# Reading an antibody interface with an autophagy-related protein

The starting design was an antibody Fv, a heavy chain (HC) paired with a light chain (LC), set against an autophagy-related protein from Oikopleura dioica. The heavy chain supplied most of the interface, spanning the target's N-terminal helices and adjoining strands, while the light chain touched a helix at one side.

Target sequence: MSSTDELAKFNSLTKDERVMSSGRIRAKYPSKVPIVLHRSAGNTAVPELSRFRYLVPVDLRVSELITVIRRNIKDSEFDESKSLFLIINNSVMPSSSQTVAELDQLYKNEDGFLYMNYSGENTFGA

Starting design: VH: QVQLQESGPGLVKPSQTLSLSCTVSGGSVSDEWDEWSWIRQYPGKGLEWIGYIYFLGFTRYNPSLKSRITISQHTSENQFSLKLNSVTVADTAVYYCARVVEIGLGGRTLDIWGQGTMVTVSS VL: QSVLTQPPSASGSPGQSVTISCTGTSSDIGGYDYVSWYQHHPGKAPKLIISEVSKRPSGVPDRFSGSKSGNTASLTVSGLQAEDEAEYYCSSTTNNFIIVFGGGTKLTVL

Co-folded model of the target and the binder:
Amino acid sequence: MSSTDELAKFNSLTKDERVMSSGRIRAKYPSKVPIVLHRSAGNTAVPELSRFRYLVPVDLRVSELITVIRRNIKDSEFDESKSLFLIINNSVMPSSSQTVAELDQLYKNEDGFLYMNYSGENTFGA
Amino acid sequence: QVQLQESGPGLVKPSQTLSLSCTVSGGSVSDEWDEWSWIRQYPGKGLEWIGYIYFLGFTRYNPSLKSRITISQHTSENQFSLKLNSVTVADTAVYYCARVVEIGLGGRTLDIWGQGTMVTVSS
Amino acid sequence: QSVLTQPPSASGSPGQSVTISCTGTSSDIGGYDYVSWYQHHPGKAPKLIISEVSKRPSGVPDRFSGSKSGNTASLTVSGLQAEDEAEYYCSSTTNNFIIVFGGGTKLTVL
Repeated sequence: MSSTDELAKFNSLTKDERVMSSGRIRAKYPSKVPIVLHRSAGNTAVPELSRFRYLVPVDLRVSELITVIRRNIKDSEFDESKSLFLIINNSVMPSSSQTVAELDQLYKNEDGFLYMNYSGENTFGA
Repeated sequence: QVQLQESGPGLVKPSQTLSLSCTVSGGSVSDEWDEWSWIRQYPGKGLEWIGYIYFLGFTRYNPSLKSRITISQHTSENQFSLKLNSVTVADTAVYYCARVVEIGLGGRTLDIWGQGTMVTVSS
Repeated sequence: QSVLTQPPSASGSPGQSVTISCTGTSSDIGGYDYVSWYQHHPGKAPKLIISEVSKRPSGVPDRFSGSKSGNTASLTVSGLQAEDEAEYYCSSTTNNFIIVFGGGTKLTVL
């Protein structure tokens, strides 16, 4: 919905524009990481987040990210018994104990953003 | 240092549109990582969040007011504005603008506020 | 009206401690650590005094502290001083990334 429109406009930026954006905010808040987080393409088993771009503390753990994502997508059709997992670069499932700092060091994109997806299905690269 | 200043008419007649501006100084209204909010305070009552504008002009509005609100950015004047349609006496309030910053993952807090401007809706 | 519930008033004598409550639901306070507190003296801009439940912005005295248990957040003002007489508002963020406020508490220093 609103998140889909925002992501489309973000993706229309050039690489240089994204590098400038991430570089400015990393300089302003060195203890935080700019993240792009959205539902995996084609995954209709979970609701979408209504925002996609986040600025998160480096000491936040994957387990905490998943908890917050779950709370932000919770509705009457997505209960606590359903699976939710996080994917980086469409290929890597991080350990629940890893921090955003560790993920940023390992998986930061060339444009300076850390890209993540969430899914309610475990049928991909897991 | 960022500062915010509200401006607009203090008196508006019922059924008309309330229009307010907030001037940003010491920063840029078009900073893609800052978000800009309107809030109001009823006489003798608490605060009500109206909405905020953010990245590329996207907006979030209070659901109870959504049908009557427009928040816009005006980059050349370094301002953002509120229009509230079809006002009644119930819209009489002090209106504030504020800067929104993200806390945690997805939380919002209002770290810098204007001094507020009183708007009375009366015939 | 206000989404979060605060007592309309509180009072204390100089040097004492006063605690102001802010009650919501699992969709705002209980589910997240997004609680903020604002101090508002009439005729002035509101000031952020607590964010993220318990964090004080630079320049806010350490006699202001915040906490949360379940769906209730609390602001405690210790060592009460005359200038602490003001209105205090809590806020949080919902799962739709919108901001909700409490109804405010007028703190009187006796």

All structures and changes in binding were predicted, not measured. Numbering runs sequentially along each chain. Binder residues carry HC or LC, and unprefixed residues belong to the target. Each variant was compared with the template, the best design up to that point.

## The light-chain edge and the heavy-chain loops

The LC N95→S variant, edited in CDR-L3, was predicted to bind about as tightly as the template. Asparagine had rested against N72, and serine did the same. A smaller polar side chain apparently sufficed, but the edit was not kept.

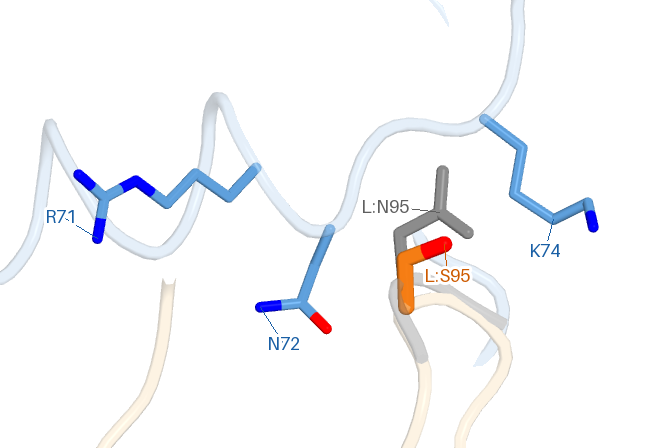
LC N95→S beside R71, N72 and K74, with the old side chain gray, the new one orange and target residues blue. In every panel, a dashed line is a polar contact in that particular model; the text goes by what most predictions agree on, which may be fewer bonds.

Within CDR-H1, the HC D31→L edit decreased predicted affinity. Aspartate had formed a salt bridge with R24, which leucine only grazed, and LC N95 also lost touch with N72. Removing the arginine's charged partner, with little packing in return, probably explained the loss. The template stayed.

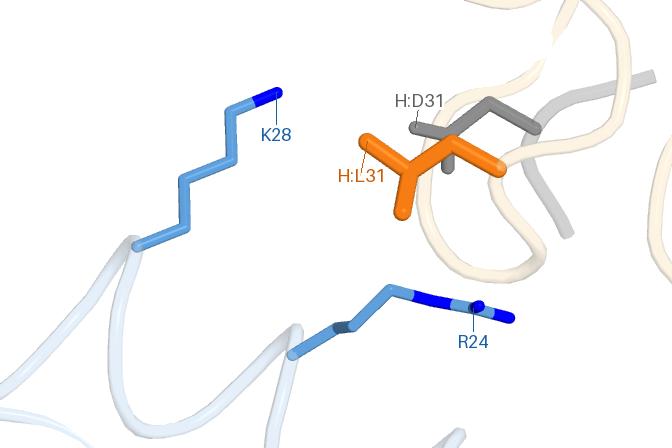
HC D31→L with R24 and K28.

Benchmarked against the template, a variant combining HC F55→V, HC F58→Y and HC L105→N ranked far lower for predicted binding and was dropped. In the template's CDR-H2, HC F55 lay against F10, F52 and R53, and HC F58 against D5, E6 and K9. In CDR-H3, HC L105 covered Y54, V56 and V68. The variant could not be placed reliably. Shrinking one hydrophobic side chain and making the others more polar may have weakened the packing, but no single edit could be blamed.

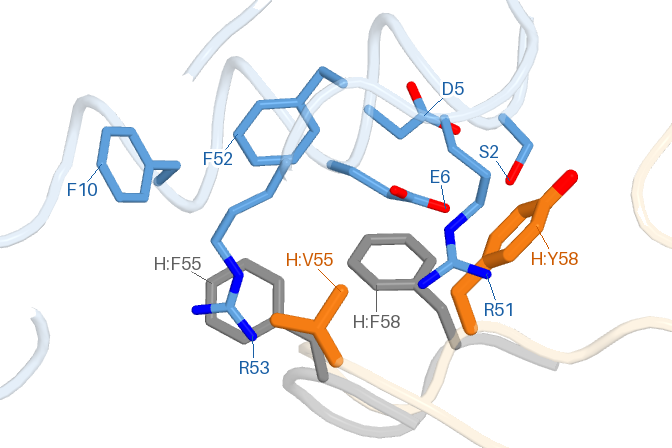
HC F58→Y and HC F55→V laid onto the template's pose, near D5, E6, F10, F52 and R53.

With LC G31→S in CDR-L1, the template was roughly matched as a predicted binder and stayed in place. Glycine had hydrogen-bonded to R71 through its backbone, which serine could do equally well. Serine added some packing on R71 while the contact between LC N95 and N72 disappeared, with no evident net benefit.

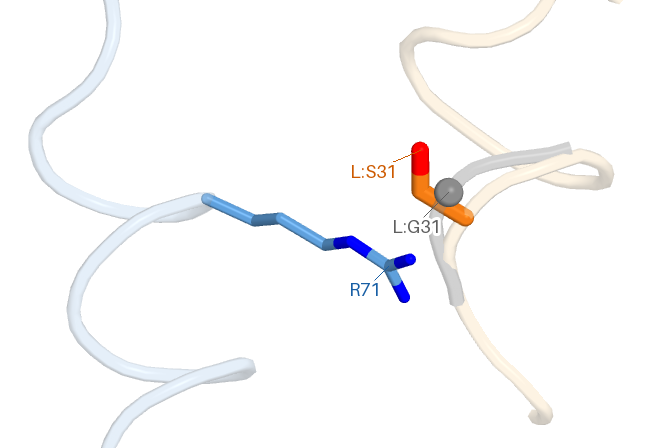
LC G31→S next to R71.

## The pocket beside S21 and its surroundings

Against the target, the HC W33→F form was predicted to perform worse than the template and was set aside. This CDR-H1 tryptophan sat among I25, P34, R53, L55 and F113 and hydrogen-bonded to S21, including its backbone. Phenylalanine kept those packing partners but, lacking the indole NH, lost the hydrogen bonds. LC N95 again left N72. The pocket seemed to reward a large ring that could also donate a hydrogen bond.

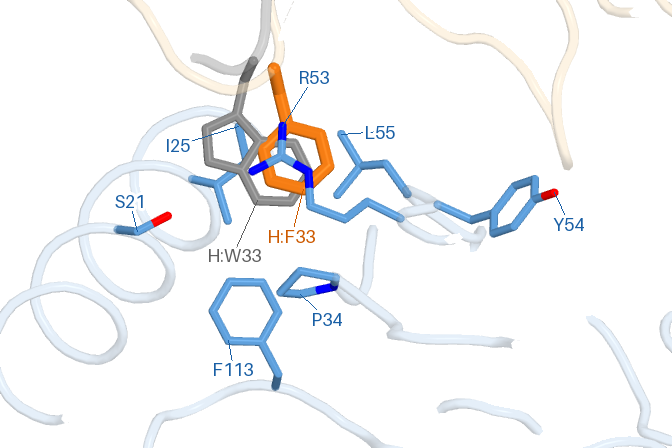
HC W33→F among S21, I25, P34, R53, L55 and F113.

The modelled complex with the LC Y32→W variant was about as tight as the template's, so tyrosine stayed. In CDR-L1, it had packed against R71 and N72 and hydrogen-bonded to the R71 backbone. Tryptophan gave up that bond and lay against V68 and R71. Either the exchange balanced out or the bond had contributed little.

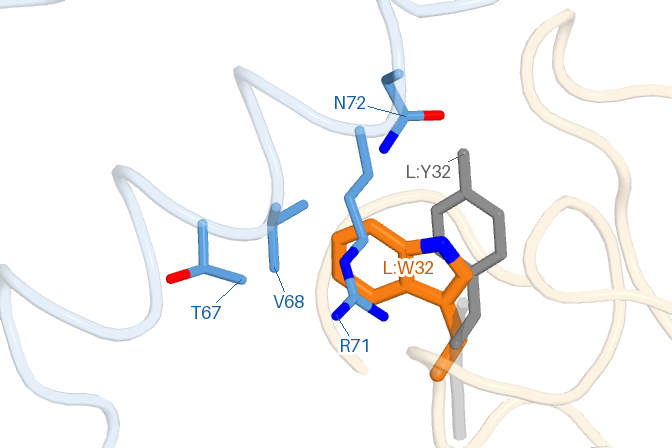
LC Y32→W with T67, V68, R71 and N72.

Together, HC E32→G, HC W33→F, HC E35→Q and HC L56→N sharply decreased predicted affinity and were discarded. In the template, HC E32 hydrogen-bonded to S21 and held R53 by a backbone hydrogen bond and a salt bridge. HC E35 paired with R51, and HC L56 leaned on K9. No dependable pose emerged for the variant. Removing acidic partners of the arginines plausibly compounded the loss of the tryptophan.

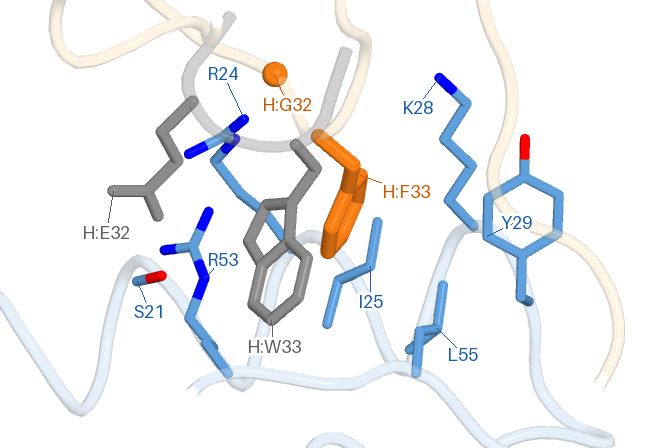
HC W33→F and HC E32→G superimposed on the template's pose, near S21, R24, I25, R53 and L55.

The HC R108→Q variant, edited in CDR-H3, ranked about equally with the template for predicted binding and was not adopted. Arginine had placed a positive charge close to R51, whereas neutral glutamine hardly reached it. Meanwhile, HC R60 lost a hydrogen bond to S50 and its packing on R51. Any relief from repulsion may have been small, or offset by those losses.

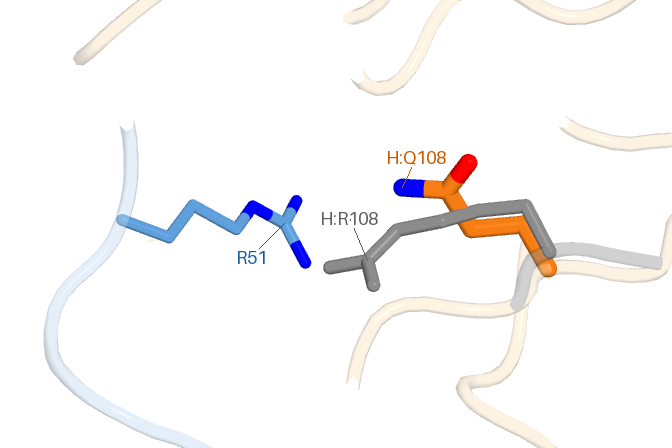
HC R108→Q beside R51.

When HC W33→F, HC E35→L and HC E102→G went in together, the template remained by far the better predicted binder. HC E102, in CDR-H3, had packed along Y54 and L55, made a backbone hydrogen bond with K32 and bonded to the L55 backbone. The variant's placement was too uncertain to read. Glycine may have loosened that loop, while leucine could not replace the salt bridge to R51.

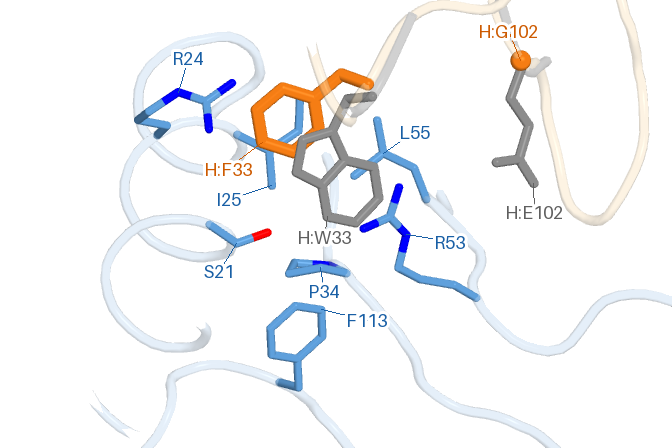
HC W33→F and HC E102→G laid onto the template's pose, with S21, I25, P34, R53, L55 and F113.

The form carrying HC E32→S, HC W33→F and HC E102→G performed far worse than the template in prediction and was also dropped. Again there was no trustworthy pose. HC E35 was intact this time, so keeping the partner of R51 was not enough. Since HC W33→F alone had cost less, the glutamate edits probably added to the damage, though their shares could not be separated.

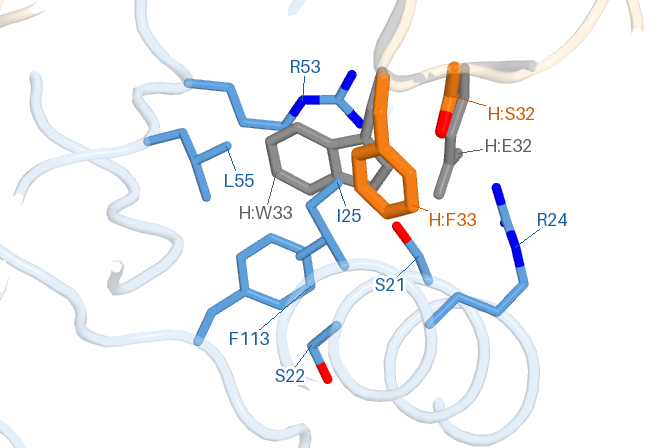
HC W33→F and HC E32→S overlaid on the template's pose, near S21, R24, I25, R53 and L55.

## The N-terminal helices and the patch around V56

The HC F58→L variant was predicted to bind more tightly than the template. Leucine covered D5, E6 and K9, as phenylalanine had. Nearby, HC F55 gained packing on E6 and K9, and HC L56 gained a backbone hydrogen bond to K9. In exchange, HC E32 lost its packing on S21 and its salt bridge with R53, and HC Y54 lost its hydrogen bond to E6. The smaller side chain may have let CDR-H2 settle against the helix, though the mixed contacts did not fully explain the gain. This variant became the template.

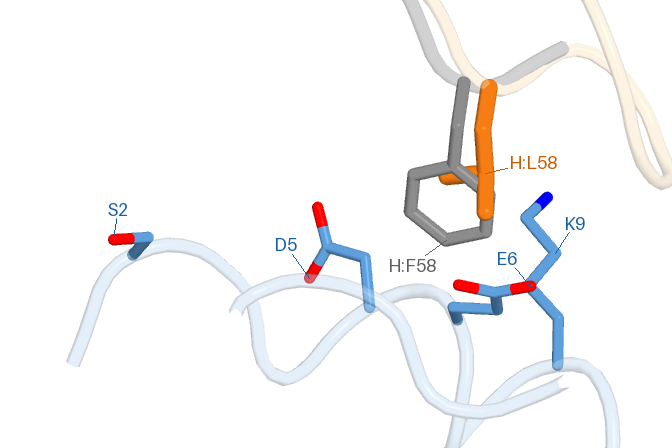
HC F58→L against S2, D5, E6 and K9.

Made together, HC E32→D, LC Y32→F and LC N95→S increased predicted affinity, and all were carried forward. The shorter aspartate kept the hydrogen bonds to S21 and R53 and added a salt bridge with R24. Phenylalanine still packed against R71 and N72, without the hydroxyl's hydrogen bond, and serine still touched N72. The new salt bridge was a plausible contributor, especially as LC N95→S alone had made little difference, but the aspartate edit was never isolated.

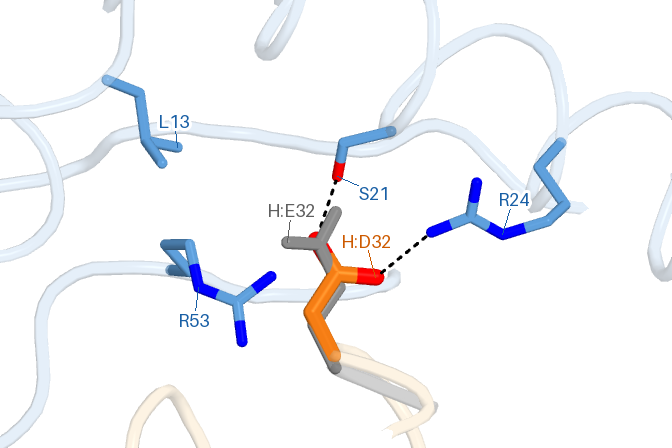
HC E32→D with L13, S21, R24 and R53.

Compared with this new template, the HC D32→K variant ranked lower for predicted binding, so aspartate stayed. Lysine retained the backbone hydrogen bond to R53 and packed against L13, but lost the hydrogen bond to S21 and the salt bridge with R24. HC L58 also shifted its contact from D5 to M1. A positive charge was probably a poor fit near R24 and R53.

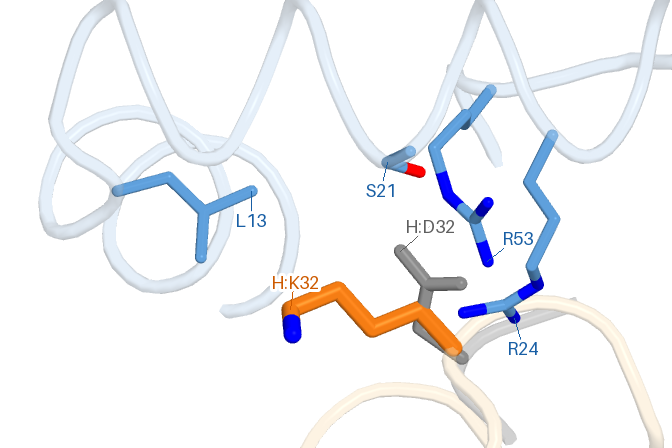
HC D32→K among L13, S21, R24 and R53.

With HC L56→K, HC L58→F, HC L105→F and HC T109→V combined, the template was outperformed as a predicted binder, and all the edits were kept. HC F105 retained the contacts with Y54, V56 and V68 and extended to L37, L65 and I69, suggesting that the ring filled this hydrophobic patch more completely. The restored HC F58 touched M1 as well as D5, E6 and K9. HC K56 packed on K9 without the backbone hydrogen bond, and HC D32 lost its salt bridge with R24. HC position 109 made no lasting target contact before or after. The broader CDR-H3 packing was an attractive explanation, but credit belonged to the combination.

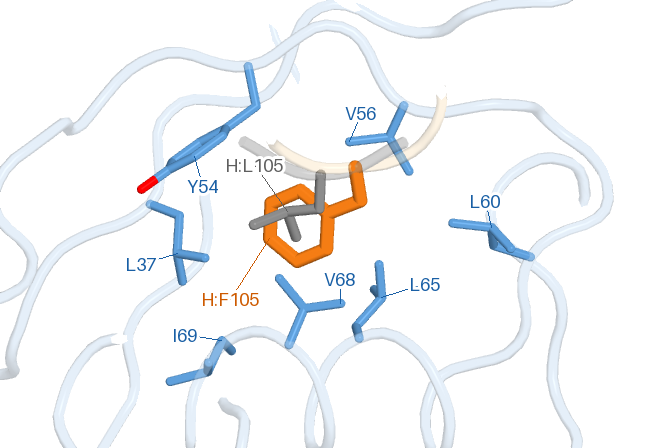
HC L105→F with L37, Y54, V56, L60, L65, V68 and I69.

## What the target wants from a binder

That variant was the overall best, predicted to bind far better than the starting design, with a confidently modelled interface. It differed from the start by HC E32→D, HC L56→K, HC L105→F, HC T109→V, LC Y32→F and LC N95→S.

Final design: VH: QVQLQESGPGLVKPSQTLSLSCTVSGGSVSDDWDEWSWIRQYPGKGLEWIGYIYFKGFTRYNPSLKSRITISQHTSENQFSLKLNSVTVADTAVYYCARVVEIGFGGRVLDIWGQGTMVTVSS VL: QSVLTQPPSASGSPGQSVTISCTGTSSDIGGFDYVSWYQHHPGKAPKLIISEVSKRPSGVPDRFSGSKSGNTASLTVSGLQAEDEAEYYCSSTTSNFIIVFGGGTKLTVL

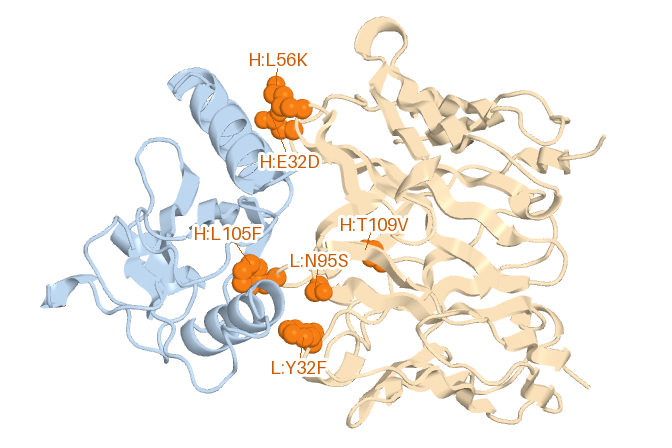
The whole final complex, with the target pale blue, the binder pale orange and side chains that differ from the start as orange spheres.

The predictions favored hydrophobic anchors surrounded by acidic side chains. HC W33 offered both bulk for the pocket around I25, P34 and L55 and hydrogen bonding to S21. The best design placed phenylalanines at HC 55, against F10 and F52, and at HC 105, over the patch around V56, although neither position was tested alone. HC 58 accepted hydrophobic packing on the N-terminal helix: leucine won in isolation, yet phenylalanine returned in the best combination.

The target's basic residues were best met by acids. In the final model, HC D31 paired with R24, HC D32 with R53, HC D34 with K28 and HC E35 with R51, while HC E102 lay along the strand at L55. Single edits supported this preference only at HC 31 and HC 32. The light-chain edge near R71 and N72 was more forgiving, accepting different aromatic rings at LC 32 and serine at LC 31 or LC 95.

The predictions argued against replacing HC W33 with phenylalanine, putting leucine at HC 31 or lysine at HC 32, and stripping several hydrophobic or acidic contacts at once.